# Mutating a nanobody against a desulfoferrodoxin domain protein

The target is a desulfoferrodoxin ferrous iron-binding domain-containing protein from Methanosarcina.

Target sequence: MAEEKINKPSDSKNLTEGEKKHVPAIHVPKTIIAGEPFDVIVEVGLIPHVMEEKHHIEWIELYLNDKKIGKVELSLHKNKKAEATFTVEADKSLAEKESKLRALESCNIHGLWEEFMTIRMS

Starting nanobody, numbered sequentially along the chain: EVQLVESGGGVVQPGRSLRLSCAASGFRLSSFAMHWVRQAPGKGLEWIGNINLLGRTDYNPSLKSLVTISRDDSTNTLYLQMNSLRAEDTAIYYCARIVVNLPSNNYWGKGTLVTVSS

Backbone model:
């Protein structure tokens, strides 16, 4: 079986319009305390992707330090926007350390796309 | 411990406005989506809307023109502004922290009663 390719912009500083519609945008609270839960919002993409029968985002996944937090399956009748909210419970041991969030999403036409964000919890 | 306490309910005349408050403790409101939900006498729960960590609001389409949700992060207080109140707006109003991927993290206040009556 062929491994599914994860797409990335060819130039991270100069994205095409198509790339902007697929690279996930990760949003976190201004203040994050290790050991206390918090929400993370993932939007697809940096500018909105369509949600139509022929062309839509199928699901969004979120990871913290390579561990899967969750997966949200999107449906056209429930989701007018390609967006998901995840509640993250982070271990107290992550305080004062850099942590890495990763968002992964699947477009039914354009395949898999990912984005990363470094965060530091108090 | 997480607590949500609604206030500001009472008897109000039709056509008037009312602002409900929800004081949160044990967590920061700005770290979660926060919801308002109501239950009229003898009816099921009706979702009013939410405000997310970015401050964006989303509303029940049937109520969108009548309500506004906001929060004050410095006082950790959630608000529901209701305008042009009608008798059918009589209900117990609840604030809630509702999450999709961790249902054990759902918390509800005890509610505040609003009665719209002449």
């Amino acid at each position: 079986m062929a491994e599914e390719k994860i797409n990335k912009p060819s130039d991270s500083k100069n994205l095409t319009e198509g790339e902007k519609k697929h690279v996930p945008a990760i949003h976190v609270p201004k203040t994050i305390i290790a050991g206390e839960p918090f929400d993370v919002i993932v939007e697809v993409g940096l500018i909105p992707h369509v949600m139509e029968e022929k062309h839509h985002i199928e699901w969004i996944e979120l990871y913290l330090n390579d561990k899967k937090i969750g997966k949200v399956e999107l449906s056209l009748h429930k989701n007018k926007k390609a967006e998901a909210t995840f509640t993250v419970e982070a271990d107290k041991s992550l305080a004062e350390k850099e942590s890495k969030l990763r968002a992964l999403e699947s477009c039914n036409i354009h395949g898999l796309w990912e984005e990363f964000m470094t965060i530091r919890m108090s | 411990e997480v607590q949500l306490v609604e206030s500001g309910g009472g008897v109000v005349q039709p056509g008037r406005s009312l602002r409900l408050s929800c004081a949160a403790s044990g967590f920061r409101l700005s770290s979660f989506a926060m919801h308002w939900v109501r239950q009229a006498p003898g009816k099921g729960l009706e979702w009013i809307g939410n405000i997310n960590l970015l401050g964006r609001t989303d509303y029940n389409p049937s109520l969108k023109s009548l309500v506004t949700i906001s929060r004050d992060d410095s006082t950790n207080t959630l608000y529901l502004q209701m305008n042009s109140l009608r008798a059918e707006d009589t209900a117990i109003y609840y604030c809630a922290r509702i999450v999709v991927n961790l249902p054990s993290n759902n918390y509800w206040g005890k509610g505040t009663l609003v009665t719209v009556s002449s």

All structures and binding outcomes described here are predicted by computation, and none has been measured in a laboratory.

## 1. F32H + L53S

F32H + L53S is less likely to bind than the starting design, by the model. In the binder's CDR1, F32 lies against target P37, F38 and D39, whereas histidine keeps only P37 and hydrogen-bonds to its backbone. In CDR2, L53 covers target V28, D39, V40 and I41, while serine merely grazes D39 and I41. The new hydrogen bond apparently cannot repay the lost nonpolar contact.

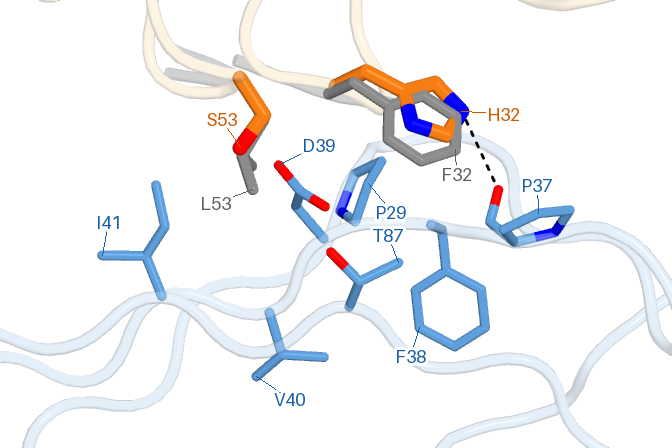
Binder mutations F32H + L53S near target P37, F38, D39 and I41, with old side chains gray, new ones orange and target residues blue. Only one of the repeated predictions is pictured each time, with dashes for its possible hydrogen bonds; the description keeps to bonds found in a majority of the models.

## 2. S30R + L102H

The model rates S30R + L102H less likely to bind than the start. Binder S30 only brushes target P29, and arginine brings a positive charge close to target K30. In CDR3, L102 rests on target T87 and E89, but histidine makes only glancing contact with I69 and T87. Repulsion, looser packing or both could be responsible.

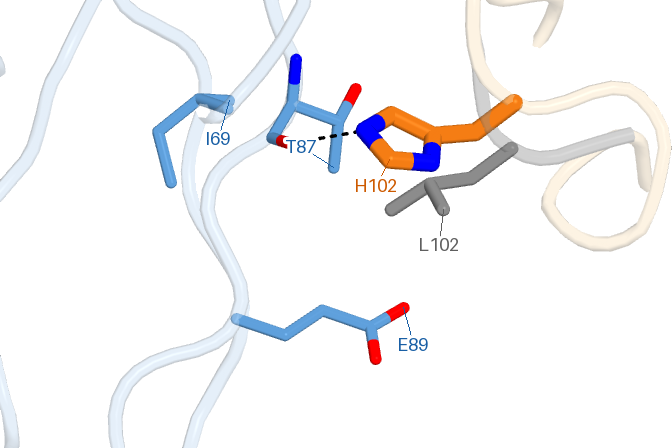
Binder mutation L102H beside target I69, T87 and E89.

## 3. S31V + L54Y

With S31V + L54Y, binding is predicted to be less likely. Valine preserves the contacts of binder S31 with target P29 and F38, and its main-chain hydrogen bond to D39. Binder L54 spans target H27 and I41; tyrosine hydrogen-bonds to H27 but leaves I41. Elsewhere, binder L53 loses target V40, and binder R28 trades packing against target T31 for a bond to its backbone. Reduced cover of the hydrophobic target residues V40 and I41 is a plausible cost.

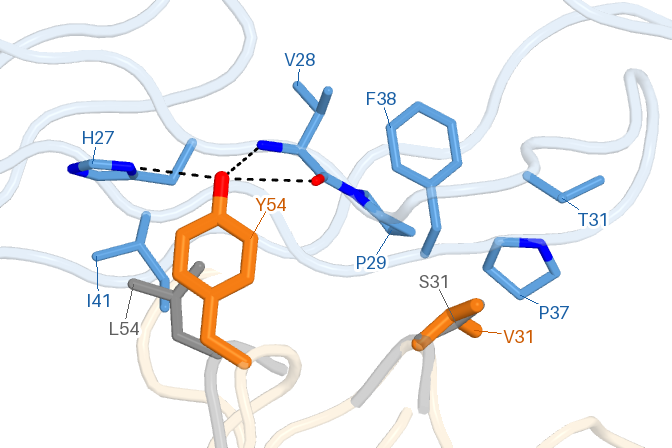
Binder mutations S31V + L54Y with target H27, P29, F38 and I41.

## 4. S31L + N52M

S31L + N52M is far less likely to bind, according to the model. In the start, binder S31 sits against target P29 and F38, and binder N52 against target I41. The mutant cannot be placed reliably, so its contacts offer no explanation. Both mutations replace a compact polar side chain with a larger hydrophobic one, which may be hard to accommodate.

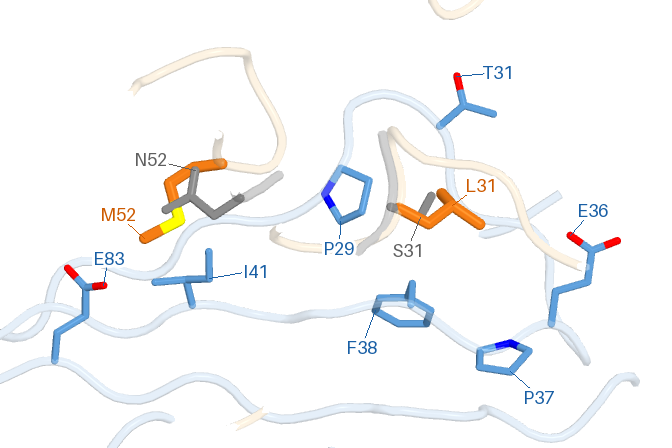
Binder mutations S31L + N52M near target P29, F38 and I41.

## 5. F32Y + L54V

For F32Y + L54V, the computed likelihood of binding falls sharply. Tyrosine adds a hydroxyl to the ring that lies along target P37, F38 and D39, and valine shortens the side chain that spans target H27 and I41. Either might spoil the fit, but no dependable bound structure emerges to tell them apart.

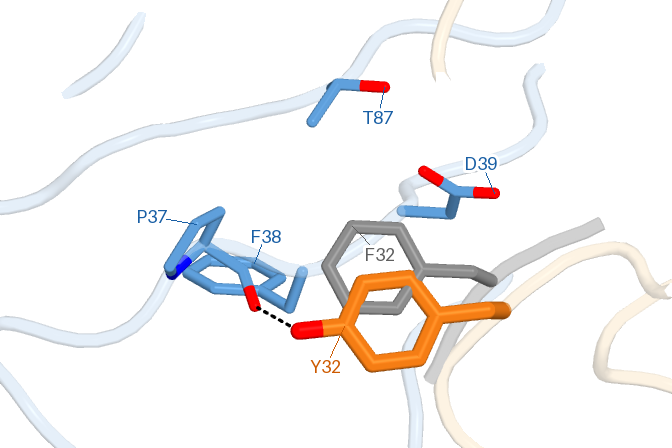
Binder mutation F32Y beside target P37, F38, D39 and T87.

## 6. N52F + V99E

By the model, N52F + V99E makes binding far less likely. Both binder positions keep their partners, target I41 for residue 52 and target T87 for residue 99. Around them, however, binder L54 loses target H27 and I41, binder L53 loses target V40, and binder D58 approaches the similarly negative target E83. Binder R28 gains a hydrogen bond to the target T31 backbone. The pattern suggests that the bulky ring displaces CDR2, although the new glutamate may also contribute.

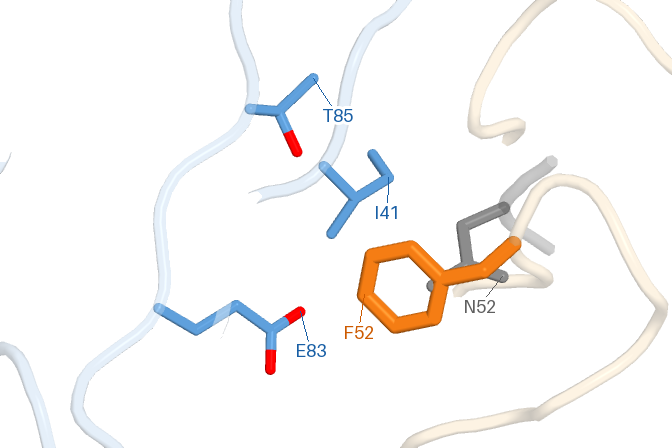
Binder mutation N52F with target I41, E83 and T85.

## 7. S30N + N105P

S30N + N105P is predicted to be less likely to bind, so the start remains the running best. Binder residue 30 only skims target P29, whether serine or asparagine. Proline, which has no hydrogen-bond donor, removes the bond from binder N105 to target E89, a probable cost. Binder S31 also loses target F38, while binder R28 gains a hydrogen bond to target T31.

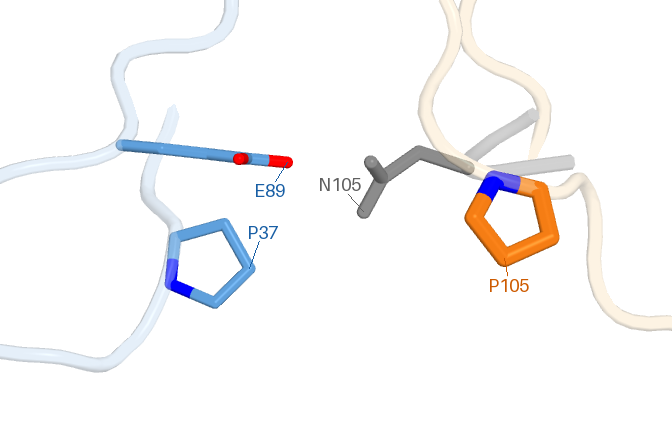
Binder mutation N105P near target P37 and E89.

## 8. S31N + N105Q

S31N + N105Q is more likely to bind, by the model, and becomes the running best. Binder N31 retains target P29 and the main-chain bond to D39; it lacks serine's contact with F38 in this structure but adds a hydrogen bond to the backbone of target T31. Binder Q105 preserves the bond to target E89 with a longer side chain. The extra bond from the asparagine amide may explain the gain, though neither mutation is tested alone.

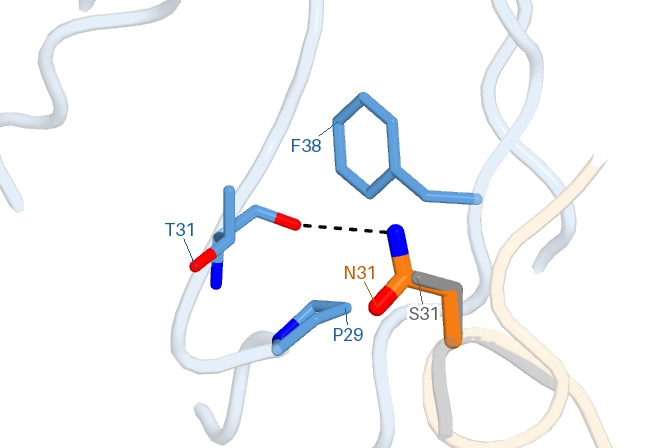
Binder mutation S31N beside target P29, T31 and F38.

## 9. N52A + L102S

Adding N52A + L102S to the new running best leaves it far less likely to bind in the model. The mutations trim the binder side chains that meet target I41 and T87, respectively. Losing contact in CDR2 and CDR3 at once could be the cause, but the predicted complex is too uncertain to confirm this.

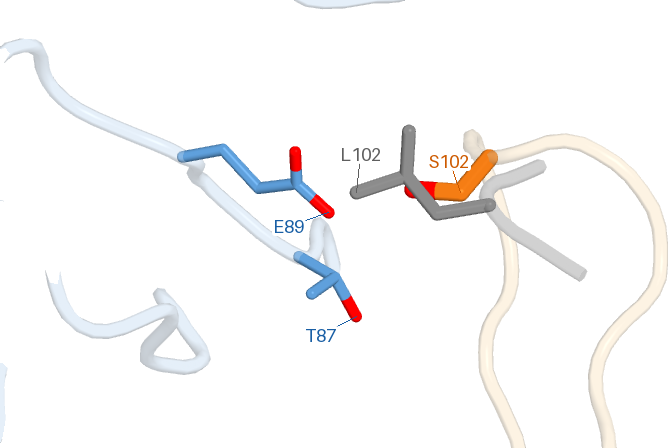
Binder mutation L102S with target T87 and E89.

## 10. F32V + L53Y

The model finds F32V + L53Y far less likely to bind than the running best. Binder V32 still meets target P37, F38 and D39. Binder Y53 gives up target V40 but reaches H27 and P29, and hydrogen-bonds to the backbones of H27 and V28. Meanwhile, binder N52 loses target I41 and binder L54 loses target H27. The large ring seems to make its contacts at its neighbours' expense.

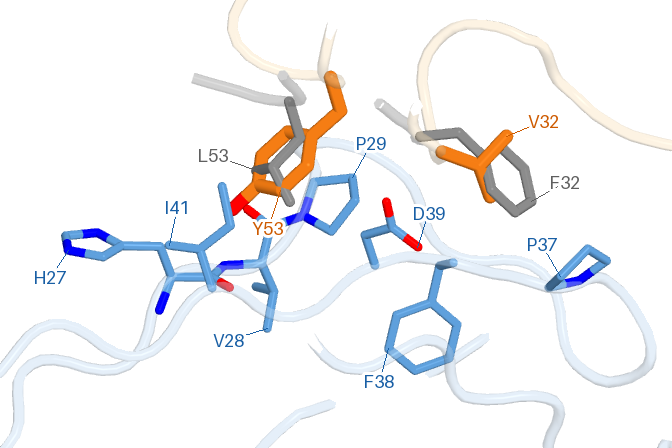
Binder mutations F32V + L53Y among target H27, V28, P37, D39 and I41.

## 11. R28K + L53V

R28K + L53V lowers the predicted likelihood of binding. Binder R28 leans on target T31, whereas lysine hydrogen-bonds to it. Binder V53 touches target P29 and I41 but loses leucine's contacts with V28, D39 and V40, and binder N31 picks up target F38. Valine is hydrophobic, yet it may be too short to fill this site.

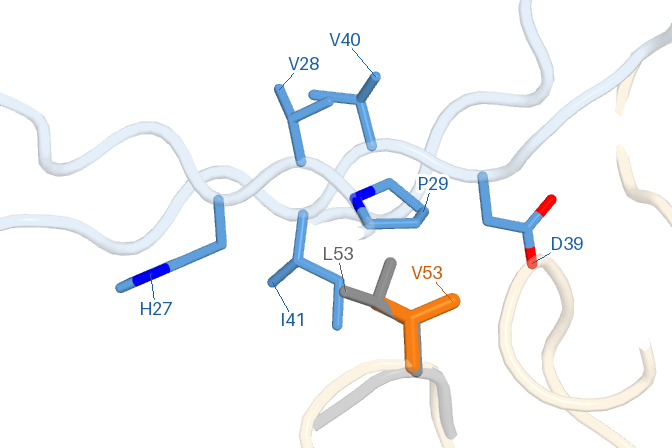
Binder mutation L53V near target V28, P29, D39, V40 and I41.

## 12. F32W + N52L

With F32W + N52L, the design is far less likely to bind, by the model. Its position on the target is unresolved, so the fate of the contacts from binder F32 to target P37, F38 and D39, and from binder N52 to target I41, is unknown. Tryptophan may be too large. Leucine is close to asparagine in size, which hints that polarity or shape matters at position 52.

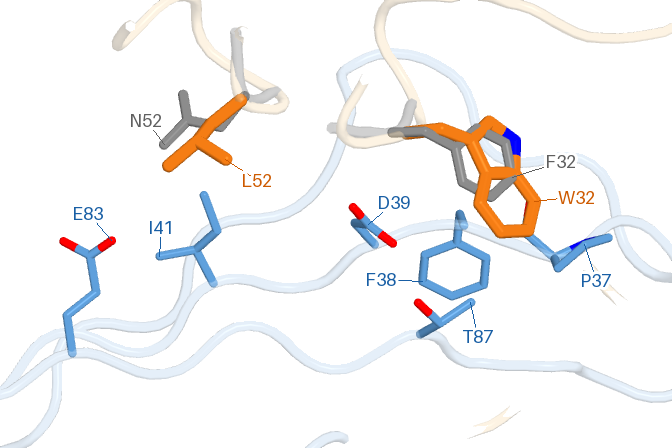
Binder mutations F32W + N52L, overlaid on the earlier design's pose, with target P37, F38, D39 and I41.

## 13. F32L + L53I

The model rates F32L + L53I more likely to bind, and both mutations join S31N + N105Q in the running best. Binder L32 keeps only target P37 of phenylalanine's partners. Binder I53 holds target V28, D39 and I41 and exchanges V40 for P29. Isoleucine has leucine's volume but branches nearer the backbone, which may suit this largely nonpolar patch. The contacts alone do not clearly explain the gain.

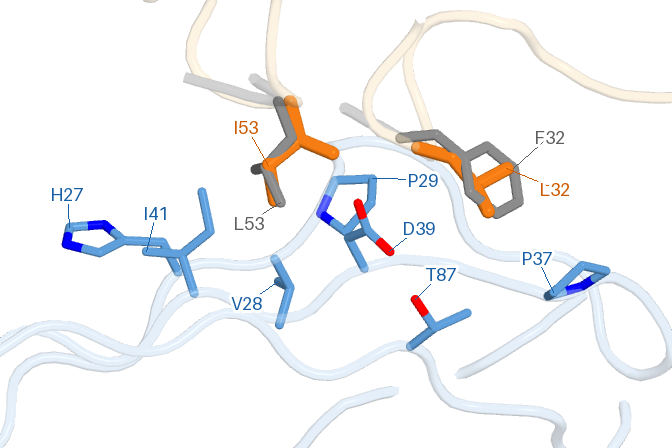
Binder mutations F32L + L53I with target V28, P29, P37, D39 and I41.

## 14. R28G + I53L

Against this running best, R28G + I53L is computed to be less likely to bind. Glycine removes the side chain with which binder R28 touches target T31. Binder L53 meets the same target residues as isoleucine, and binder L32 gains target F38. The lost T31 contact or a more flexible CDR1 could be the cause, though a subtler preference for isoleucine is also possible.

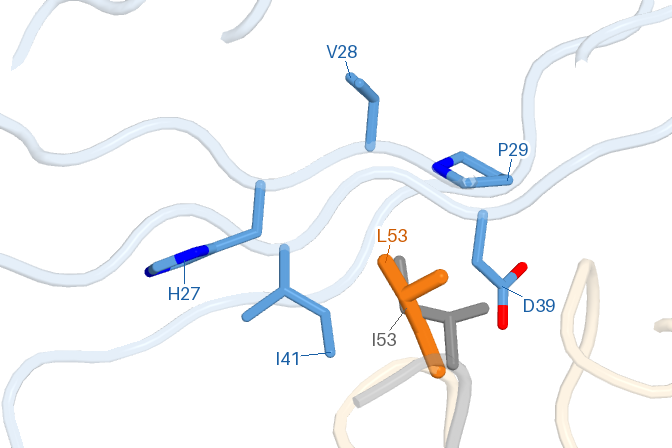
Binder mutation I53L beside target V28, P29, D39 and I41.

## 15. L32F + A33L

L32F + A33L makes binding less likely, according to the model. Restored binder F32 touches target F38 as well as P37, and binder residue 33 keeps its backbone hydrogen bond to target D39. These contacts do not account for the decline. Since position 33 binds through its main chain, a larger side chain may add only crowding.

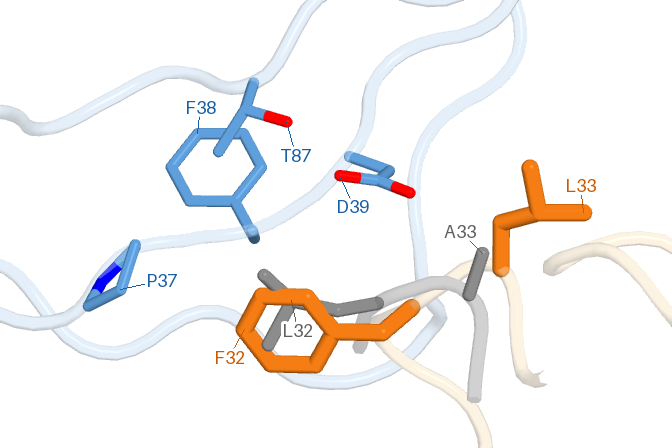
Binder mutations L32F + A33L near target P37, F38, D39 and T87.

## 16. R28L + I53W

For R28L + I53W, the model predicts that binding is far less likely. Binder L28 stays against target T31. Tryptophan retains isoleucine's partners, adds target H27 and hydrogen-bonds to the D39 backbone. As with tyrosine here, however, binder N52 parts from target I41 and binder L54 from target H27. The repetition supports the inference that an aromatic residue at 53 disturbs the rest of CDR2.

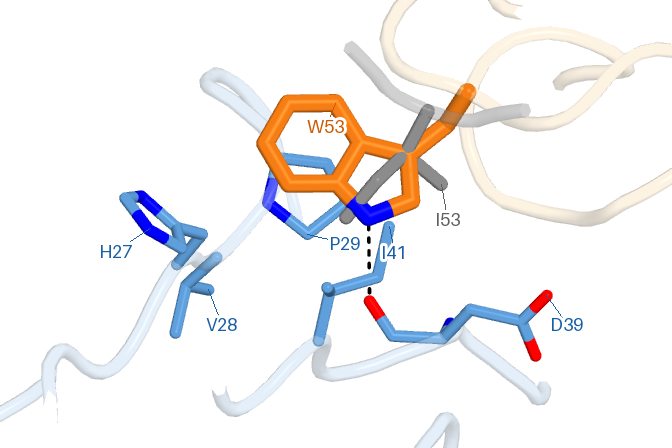
Binder mutation I53W among target H27, V28, P29, D39 and I41.

## 17. A33M + I53V

A33M + I53V is less likely to bind, by the model, and is not kept. Binder M33 makes only the backbone bond to target D39 that alanine already provides. Binder V53 retains target P29, D39 and I41 but loses V28, while binder L32 gains target F38. Both designs with V53 miss target V28, suggesting that isoleucine's extra carbon supplies useful reach.

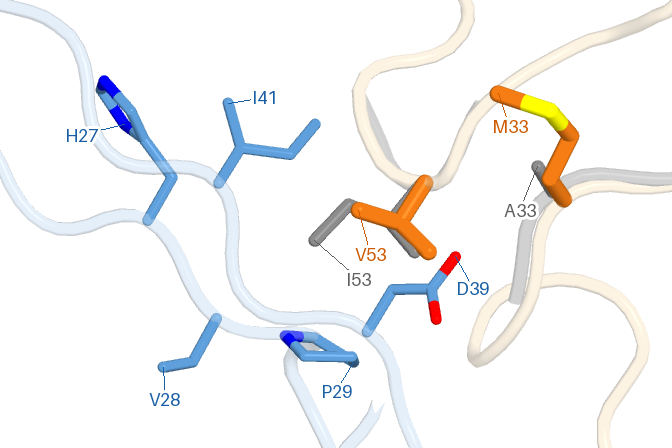
Binder mutations A33M + I53V with target V28, P29, D39 and I41.

## The overall best design

The best design is design 13, which carries S31N + F32L + L53I + N105Q. By the model, it is far more likely to bind than the start, and its interface is predicted with confidence.

Final sequence: EVQLVESGGGVVQPGRSLRLSCAASGFRLSNLAMHWVRQAPGKGLEWIGNINILGRTDYNPSLKSLVTISRDDSTNTLYLQMNSLRAEDTAIYYCARIVVNLPSQNYWGKGTLVTVSS

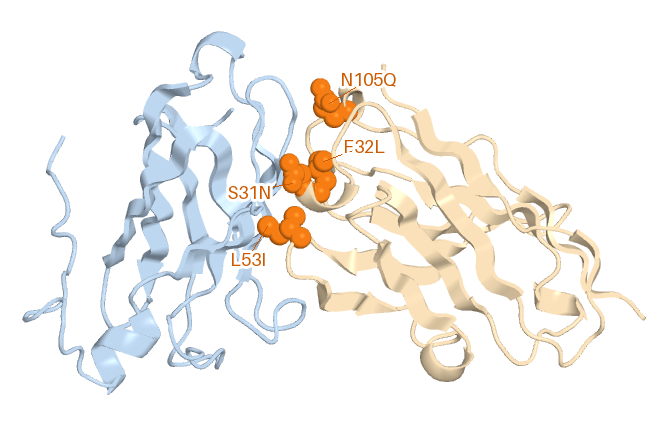
The final complex, with the target pale blue, the binder pale orange and the side chains of S31N + F32L + L53I + N105Q as orange spheres.

## What this target wants from a binder

The predictions favor a binder that lies along the target strand containing F38, D39 and I41, with binder N31 and A33 hydrogen-bonding through their backbones to D39. Because all mutations come in pairs, preferences at single positions remain inferences.

In CDR1, the favored residues are arginine at 28 against target T31, a small amide at 31 that touches P29 and F38 and bonds to the T31 backbone, leucine at 32 against P37, and alanine at 33. In CDR2, they are asparagine at 52 against target I41, isoleucine at 53 across V28, P29, D39 and I41, and leucine at 54 between H27 and I41. Binder R56, never mutated, forms salt bridges with target E43 and E83 despite lying near K81. In CDR3, nonpolar V99 and L102 cover target T87, and an amide at 105 bonds to target E89.

The predictions disfavor designs that replace binder N52, put serine, valine or an aromatic ring at 53, enlarge A33, place arginine near target K30, or remove the hydrogen-bond donor at 105. Extra contacts from one large side chain are a poor guide here: the model prefers moderately sized residues that leave their neighbours in touch with the target.